The target is a phage tail protein.

Target sequence: MAFKAKLVVAGKERNILSVDYGMLQETDASGRPSSISRGGKIHITVESTGDTDLFEWMTNSFERKDGSIVFLKRDSEATLKELKFKEAYIVKYQEDFDATGNQPLKETFTLSAKEIELGTGKHVNEWV

Starting antibody Fv, numbered sequentially along each chain: VH: EVQLVESGGGLVQPGGSLRLSCAASGFGLFFQVIHWVRQAPGKGLEWVASIFVVIDDTSYADSVKGRFTISADTSKNTAYLQMNSLRAEDTAVYYCARDLGMVKGEISTVMAYWGQGTLVTVSS VL: DIQMTQSPSSLSASVGDRVTITCRASQSIDDDLAWYQQKPGKAPKLLIYSASTLQSGVPSRFSGSRSGTDFTLTISSLQPEDFATYYCQQDYSDTLTFGQGTKVEIK

In silico complex, binder last:
Amino acid sequence: MAFKAKLVVAGKERNILSVDYGMLQETDASGRPSSISRGGKIHITVESTGDTDLFEWMTNSFERKDGSIVFLKRDSEATLKELKFKEAYIVKYQEDFDATGNQPLKETFTLSAKEIELGTGKHVNEWV
Amino acid sequence: EVQLVESGGGLVQPGGSLRLSCAASGFGLFFQVIHWVRQAPGKGLEWVASIFVVIDDTSYADSVKGRFTISADTSKNTAYLQMNSLRAEDTAVYYCARDLGMVKGEISTVMAYWGQGTLVTVSS
Amino acid sequence: DIQMTQSPSSLSASVGDRVTITCRASQSIDDDLAWYQQKPGKAPKLLIYSASTLQSGVPSRFSGSRSGTDFTLTISSLQPEDFATYYCQQDYSDTLTFGQGTKVEIK
Repeated sequence: MAFKAKLVVAGKERNILSVDYGMLQETDASGRPSSISRGGKIHITVESTGDTDLFEWMTNSFERKDGSIVFLKRDSEATLKELKFKEAYIVKYQEDFDATGNQPLKETFTLSAKEIELGTGKHVNEWV
Repeated sequence: EVQLVESGGGLVQPGGSLRLSCAASGFGLFFQVIHWVRQAPGKGLEWVASIFVVIDDTSYADSVKGRFTISADTSKNTAYLQMNSLRAEDTAVYYCARDLGMVKGEISTVMAYWGQGTLVTVSS
Repeated sequence: DIQMTQSPSSLSASVGDRVTITCRASQSIDDDLAWYQQKPGKAPKLLIYSASTLQSGVPSRFSGSRSGTDFTLTISSLQPEDFATYYCQQDYSDTLTFGQGTKVEIK
């Protein structure tokens, strides 16, 4: 059985091609097994939607956005679970092109969120 | 480097309990699928349980359902298998394994990385 | 549960031989089949996933194919390090199942 993930932010869905949790080396506490607790960062690669929204989010150092990572089974269009994030920054951004094409195929970036929530649970990161 | 290290195996009497640990390094567990697979002496591979850590989505083989519980603690980057009501037929080497990661936008349940295994012996 | 039937249960072969192992699923599993190699005293190692995709670092003499519910692992020219037990595994359903294994021995 395979799982899929989608990024939902600013009214757009993007297919997630890869997602990983980047651990910080600090001594930050974890509040939950499902939360990113150590000031951690989510590393995401999505299929490009052909717009500049993620790049513009990255370059606006004051812009924070709410959104979610939606998980579902490959054969179902119904959401299994949703990892919500609030007041997130993009702190790293990269575009990748097909070796044979001139258009971006995917965008890779890192989110740092003030708050991450799975279902009814919450975890709040401190930014300083 | 991706590494998985199992521990907690040993000798236990029928009806007893044991908790296995799978310590991960070189990657975080949060977005991964973790499996437990066992192999009785001289026998083939038998899947036991899986967890998709981020959503706490678990599944179990019928042979262990109700007796075993898979879990993960992301703060320790460690997965666990709690084994209760142990039986002689649970005697095996227990491996933990991790999924391949996302390939073509899908997280498969293919077991790409394996630990070295830990032996559980259930005997009077 | 989806049953995975491997054949043969064992075989003897010489270095340089072409070896073919088959695995049949009890129902359609699309391409959701993996092949593993296991040597005595060691953990299994992933060889092939998605029926035919070679895992990184695996020699090109290994290949996989599908015809309906029949899956084949082929070793084009057997090497000394290829004497091992091979398992297929479906990852189509929530309940994962392995074939019973095929032991490849020195002739």

Every structure and binding outcome here is a prediction, with no experimental measurement behind it.

Is the variant with VH aspartate 57 to tyrosine a stronger binder than the starting design?

Prediction: Yes, stronger. In CDR-H2, Asp57 only grazes the target's Phe3. Tyrosine rests against target Met1, Phe3, Lys73 and Leu80, and hydrogen bonds to Lys73. This largely greasy patch probably suits a longer side chain with nonpolar surface better than a short acid. The variant becomes the baseline.

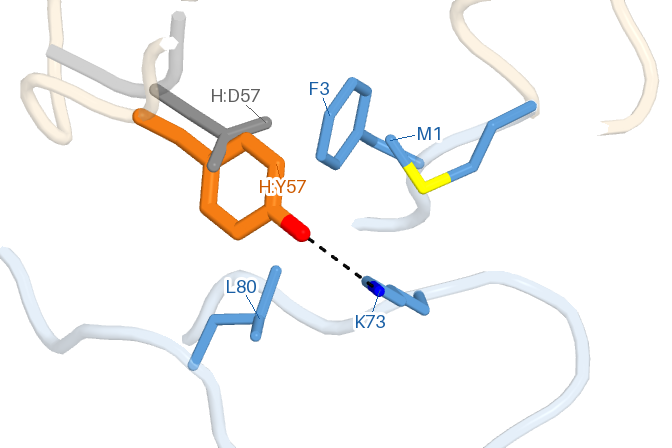
VH aspartate 57 (gray) to tyrosine (orange), with target Met1, Phe3, Lys73 and Leu80 in blue. In every panel, a dashed line is a polar contact in that particular model; the text goes by what most predictions agree on, which may be fewer bonds.

Is VL aspartate 91 to tyrosine beneficial, detrimental or neutral?

Prediction: Beneficial. Both residues at this CDR-L3 position make the same backbone-to-backbone hydrogen bond with target Met1, so the contacts do not explain the gain. Removing a charge from a partly enclosed spot might help, but that is a guess. Tyr91 joins the baseline.

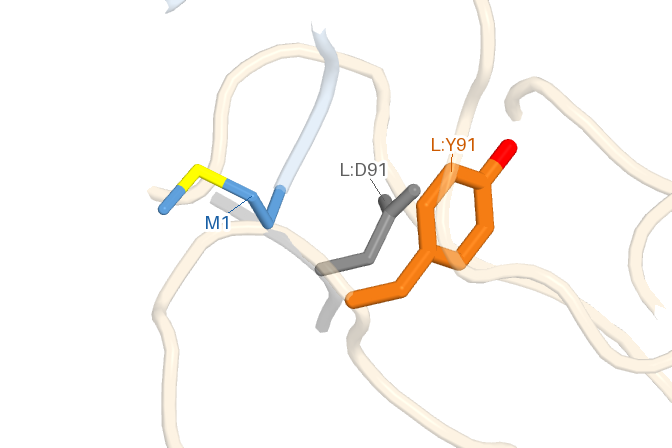
VL aspartate 91 to tyrosine, beside target Met1.

Is VL serine 93 to isoleucine worth synthesizing if my goal is tighter binding?

Prediction: Probably not; binding looks unchanged. Serine at this CDR-L3 position only brushes target Met1, and isoleucine does no more. A hydrophobic side chain has little to offer without a surface to cover. The baseline keeps Ser93.

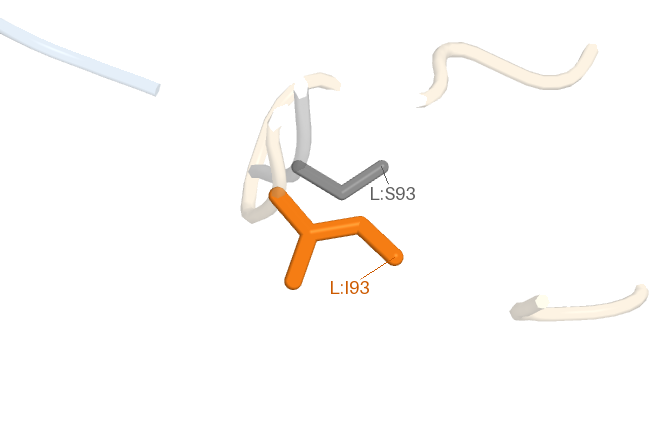
VL serine 93 to isoleucine, with no target residue near enough to show.

Should I worry about combining VL serine 93 to leucine with VL aspartate 94 to glutamate?

Prediction: No, the pair seems to leave binding alone. Leu93 is as marginal to target Met1 as serine is. Glu94 preserves aspartate's salt bridge with target Lys73 and also leans on Met1, while VH Val33 picks up contact with target Phe3. These additions bring no clear benefit, and neither mutation is kept.

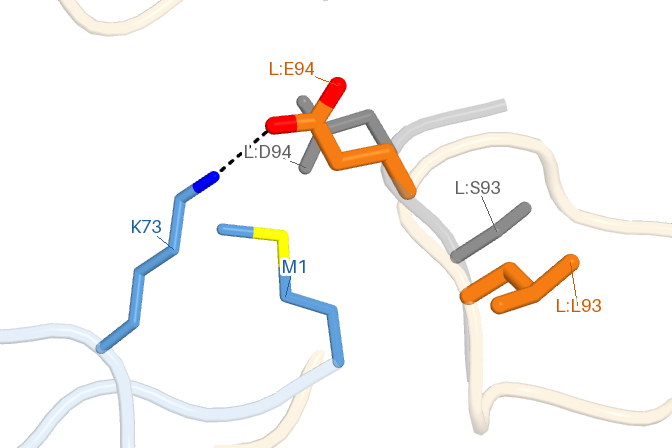
VL serine 93 to leucine and aspartate 94 to glutamate, with target Met1 and Lys73.

What does VH serine 108 to isoleucine do to binding?

Prediction: It leaves binding about the same. In CDR-H3, Ser108 skims target Met1 and Ala2, whereas isoleucine settles against Ala2. VH Ile107 gains contact with target Phe3, and VL Ser93 forms a backbone hydrogen bond with Met1.

However, VH Tyr57 loses its hold on target Lys73, VH Val54 leaves target Leu83, and VL Asp32 sits near the like-charged target Asp75. Gains and losses may cancel, and the baseline stands.

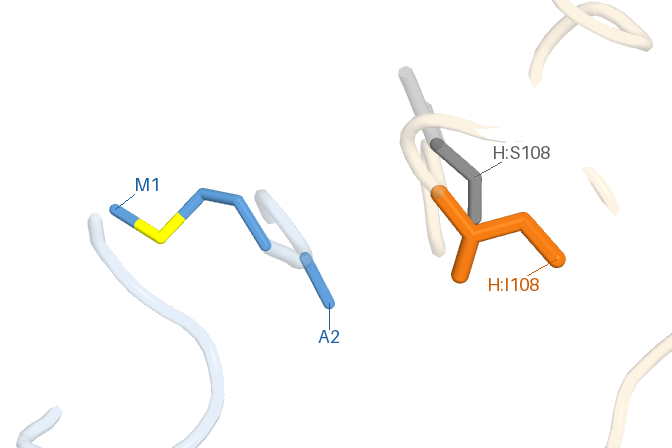
VH serine 108 to isoleucine, beside target Met1 and Ala2.

Does VL serine 93 to alanine make a stronger binder than the baseline?

Prediction: No, an equivalent one. Alanine, like serine, has only glancing contact with target Met1. With small, large, polar and greasy residues faring alike, this side chain appears to contribute little. Ser93 stays.

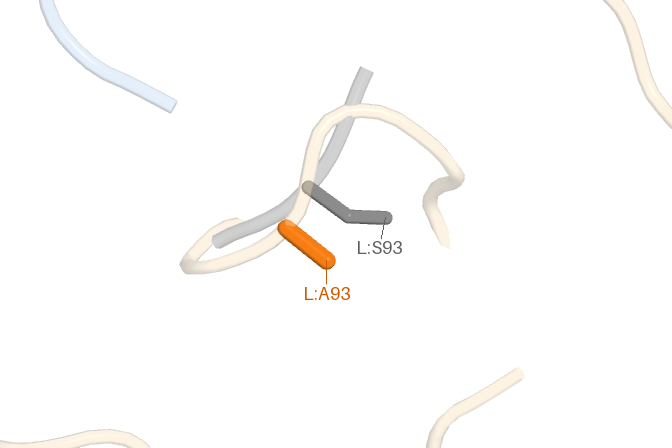
VL serine 93 to alanine, with no target residue within drawing range.

Which label fits VH isoleucine 55 to phenylalanine: beneficial, detrimental or neutral?

Prediction: Detrimental. Ile55 in CDR-H2 nestles among target Phe71, Leu80, Lys81 and Leu118. Phenylalanine keeps the others but loses Leu80. Its neighbors suffer too: VH Val54 parts from target Phe71 and Leu83, and VH Tyr57 from target Phe3.

A new contact between VL Asp94 and target Met1 does not compensate. The larger, rigid ring probably disturbs how the whole loop sits on these hydrophobic strands. The baseline retains isoleucine.

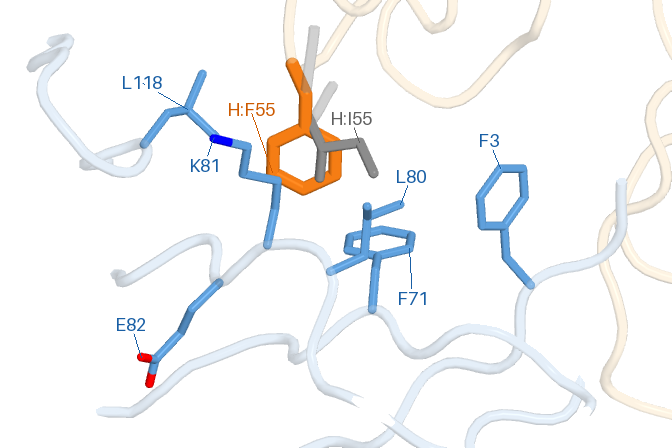
VH isoleucine 55 to phenylalanine, among target Phe71, Leu80, Lys81 and Leu118.

For tighter binding, is it worth making VH glycine 28 to serine together with VH glutamine 32 to lysine?

Prediction: Yes, likely worth it, as binding improves. In CDR-H1, Gly28 hardly reaches target Tyr21, while serine lies against it. Gln32 has no consistent target partner, while lysine forms a salt bridge with target Asp20. VH Ile107 also gains contact with target Phe3.

Engaging these adjacent strand residues plausibly helps, although the credit cannot be divided between the mutations. Both enter the baseline.

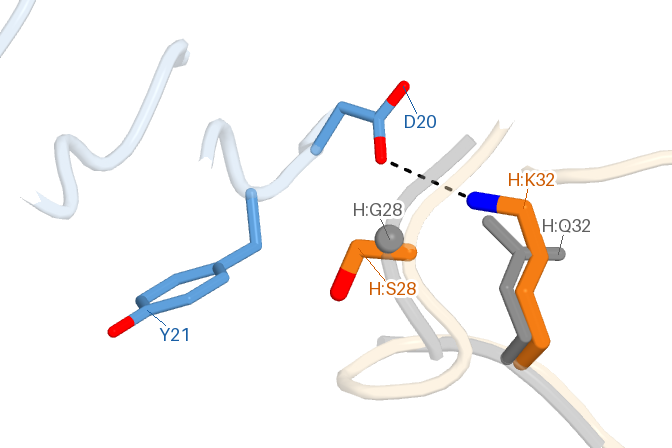
VH glycine 28 to serine and glutamine 32 to lysine, with target Asp20 and Tyr21.

Should I worry about what VL aspartate 94 to serine does to binding?

Prediction: No, binding seems to stay about level. Serine gives up the salt bridge with target Lys73 and merely grazes Met1. VH Tyr57 also lets go of Lys73, and VL Asp30 lies near the like-charged target Asp75, while VL Ser93 gains a backbone hydrogen bond with Met1.

The bridge may be worth little because water competes for both charges. With nothing gained overall, Asp94 remains.

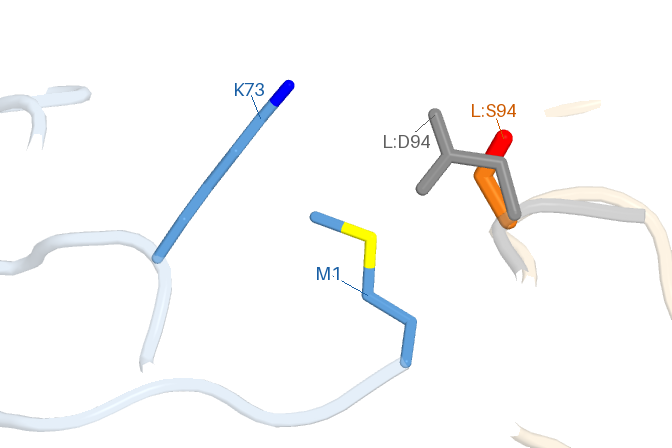
VL aspartate 94 to serine, near target Met1 and Lys73.

How does VH leucine 29 to isoleucine, paired with VH lysine 32 to tyrosine, affect binding?

Prediction: It leaves binding essentially unchanged. Neither leucine nor isoleucine at 29 has a steady contact with the target. Tyr32 trades the salt bridge to target Asp20 for a hydrogen bond and close contact with that same residue, and VL Ser93 gains a backbone hydrogen bond with target Met1.

Reaching Asp20 with a hydrogen bond donor may matter more than carrying a positive charge. Neither mutation is adopted.

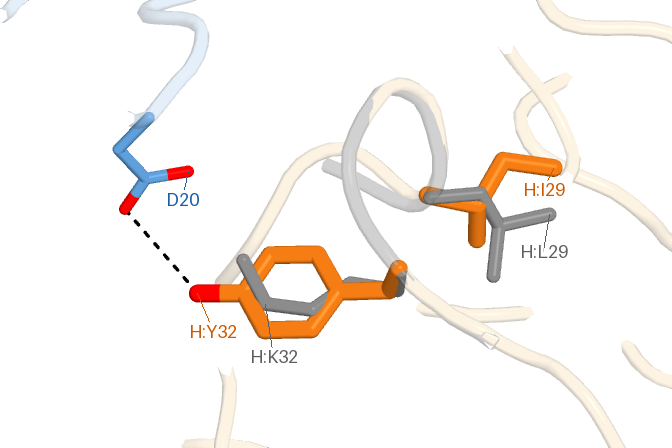
VH leucine 29 to isoleucine and lysine 32 to tyrosine, with target Asp20.

Does the variant with VH tyrosine 57 to lysine bind more strongly than the baseline?

Prediction: No, it is equivalent. Lysine still lies against target Phe3 and Leu80 but loses tyrosine's contacts with Met1 and Lys73, including the hydrogen bond. VL Asp94 also loses its bridge to Lys73, and VL Asp30 sits close to target Asp75.

Lysine's long hydrocarbon stem can apparently stand in for the ring, which suggests that Phe3 and Leu80 are the partners that count. Tyr57 stays.

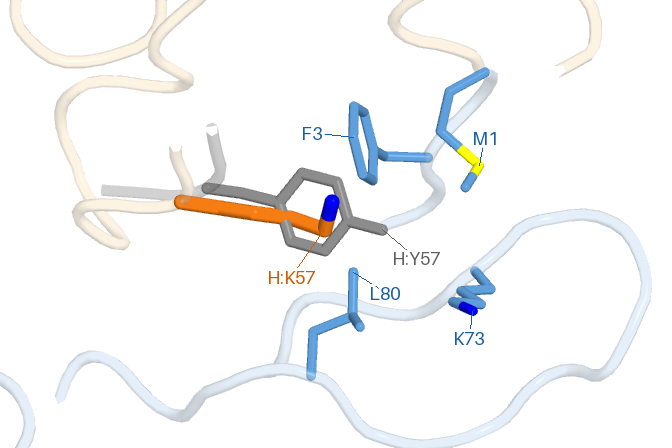
VH tyrosine 57 to lysine, with target Met1, Phe3, Lys73 and Leu80.

Would you call VH phenylalanine 30 to valine beneficial, detrimental or neutral?

Prediction: Neutral. Phe30 in CDR-H1 spans target Tyr21 and Leu83, while the smaller valine reaches only Tyr21. The loss may be cheap because neighboring VH Phe31 also covers Leu83 in the baseline. Phe30 is retained.

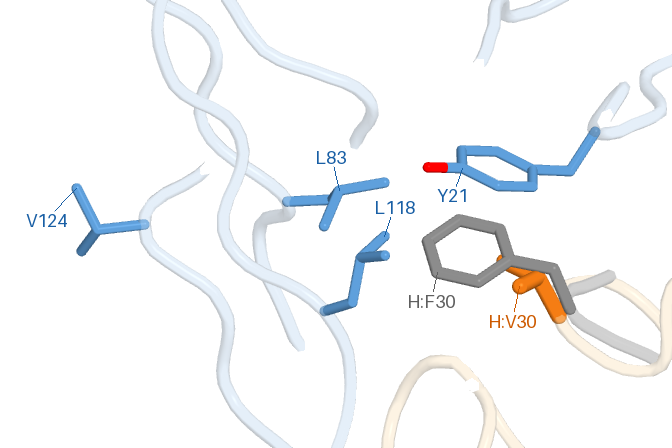
VH phenylalanine 30 to valine, near target Tyr21 and Leu83.

If I want tighter binding, is VH tyrosine 57 to phenylalanine worth synthesizing?

Prediction: Probably not; binding looks much the same. Phenylalanine keeps the contacts with target Met1, Phe3, Lys73 and Leu80, and drops only the hydrogen bond to Lys73. Because the mutation removes just the hydroxyl, it is a clean sign that this bond adds little. The baseline is unchanged.

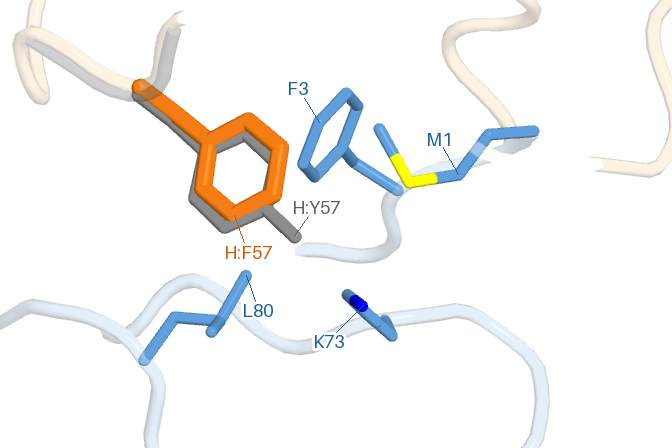
VH tyrosine 57 to phenylalanine, with target Met1, Phe3, Lys73 and Leu80.

Should I worry about combining VH isoleucine 55 to tyrosine with VH glutamate 106 to arginine?

Prediction: Yes, binding is expected to worsen sharply. In CDR-H3, Glu106 lies against target Ala2, Lys4 and Arg74 and forms a salt bridge with Arg74. Arginine loses Ala2 and Lys4 and puts its positive charge beside that of Arg74.

Tyr55 keeps isoleucine's contacts with target Phe71, Leu80 and Lys81, reaches Leu118, and hydrogen bonds to the backbone of Phe71 and Lys81. Yet VH Val54 loses Phe71, as it does with phenylalanine at 55, and VH Tyr57 no longer leans on target Lys73. Charge repulsion and an oversized ring could both contribute, but this step cannot separate them. Neither mutation is kept.

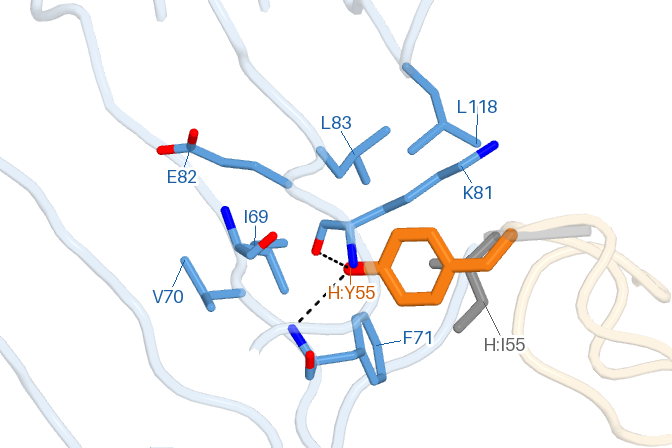
VH isoleucine 55 to tyrosine, among target Phe71, Lys81, Leu83 and Leu118.

The best design overall carries VH glycine 28 to serine, glutamine 32 to lysine and aspartate 57 to tyrosine, plus VL aspartate 91 to tyrosine. It is predicted to bind far better than the start, with a confidently modelled interface.

Final sequence: VH: EVQLVESGGGLVQPGGSLRLSCAASGFSLFFKVIHWVRQAPGKGLEWVASIFVVIDYTSYADSVKGRFTISADTSKNTAYLQMNSLRAEDTAVYYCARDLGMVKGEISTVMAYWGQGTLVTVSS VL: DIQMTQSPSSLSASVGDRVTITCRASQSIDDDLAWYQQKPGKAPKLLIYSASTLQSGVPSRFSGSRSGTDFTLTISSLQPEDFATYYCQQYYSDTLTFGQGTKVEIK

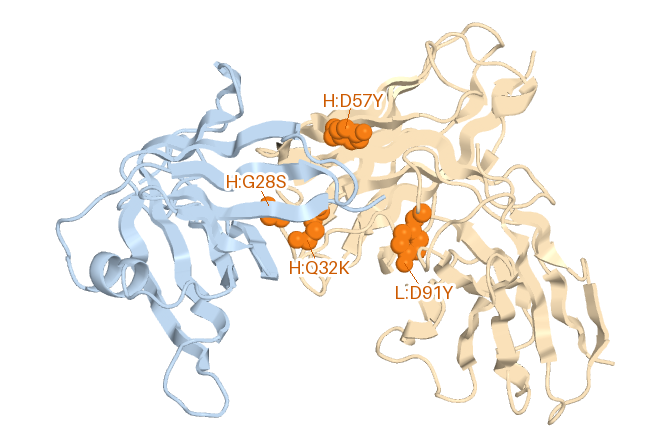
The final complex, with the target pale blue, the binder pale orange and the mutated side chains as orange spheres.

The predictions favor a binder that covers this target's hydrophobic strand residues with well-fitted nonpolar side chains. VH Phe31, Phe52, Val54 and Ile55 gather around target Phe71, and VH Met102 covers target Ile16 to Ser18, though of these binder positions only 55 is varied here. VH 57 does best with a side chain that reaches target Phe3 and Leu80, whether tyrosine, phenylalanine or lysine. CDR-H3 and CDR-L3 hold the target's N-terminal residues through backbone hydrogen bonds, with tyrosine preferred over aspartate at VL 91.

Among polar contacts, the predictions favor VH Ser28 against target Tyr21 together with a donor at VH 32 for target Asp20. The acids at VH 106 and VL 32 pair with target Arg74 and are sensible to keep, whereas bonds to target Lys73 appear dispensable. Extra hydrophobic bulk at VL 93 or VH 108 brings no predicted gain. The things to avoid are aspartate at VH 57, an aromatic ring at VH 55 and, less certainly, a positive charge facing target Arg74.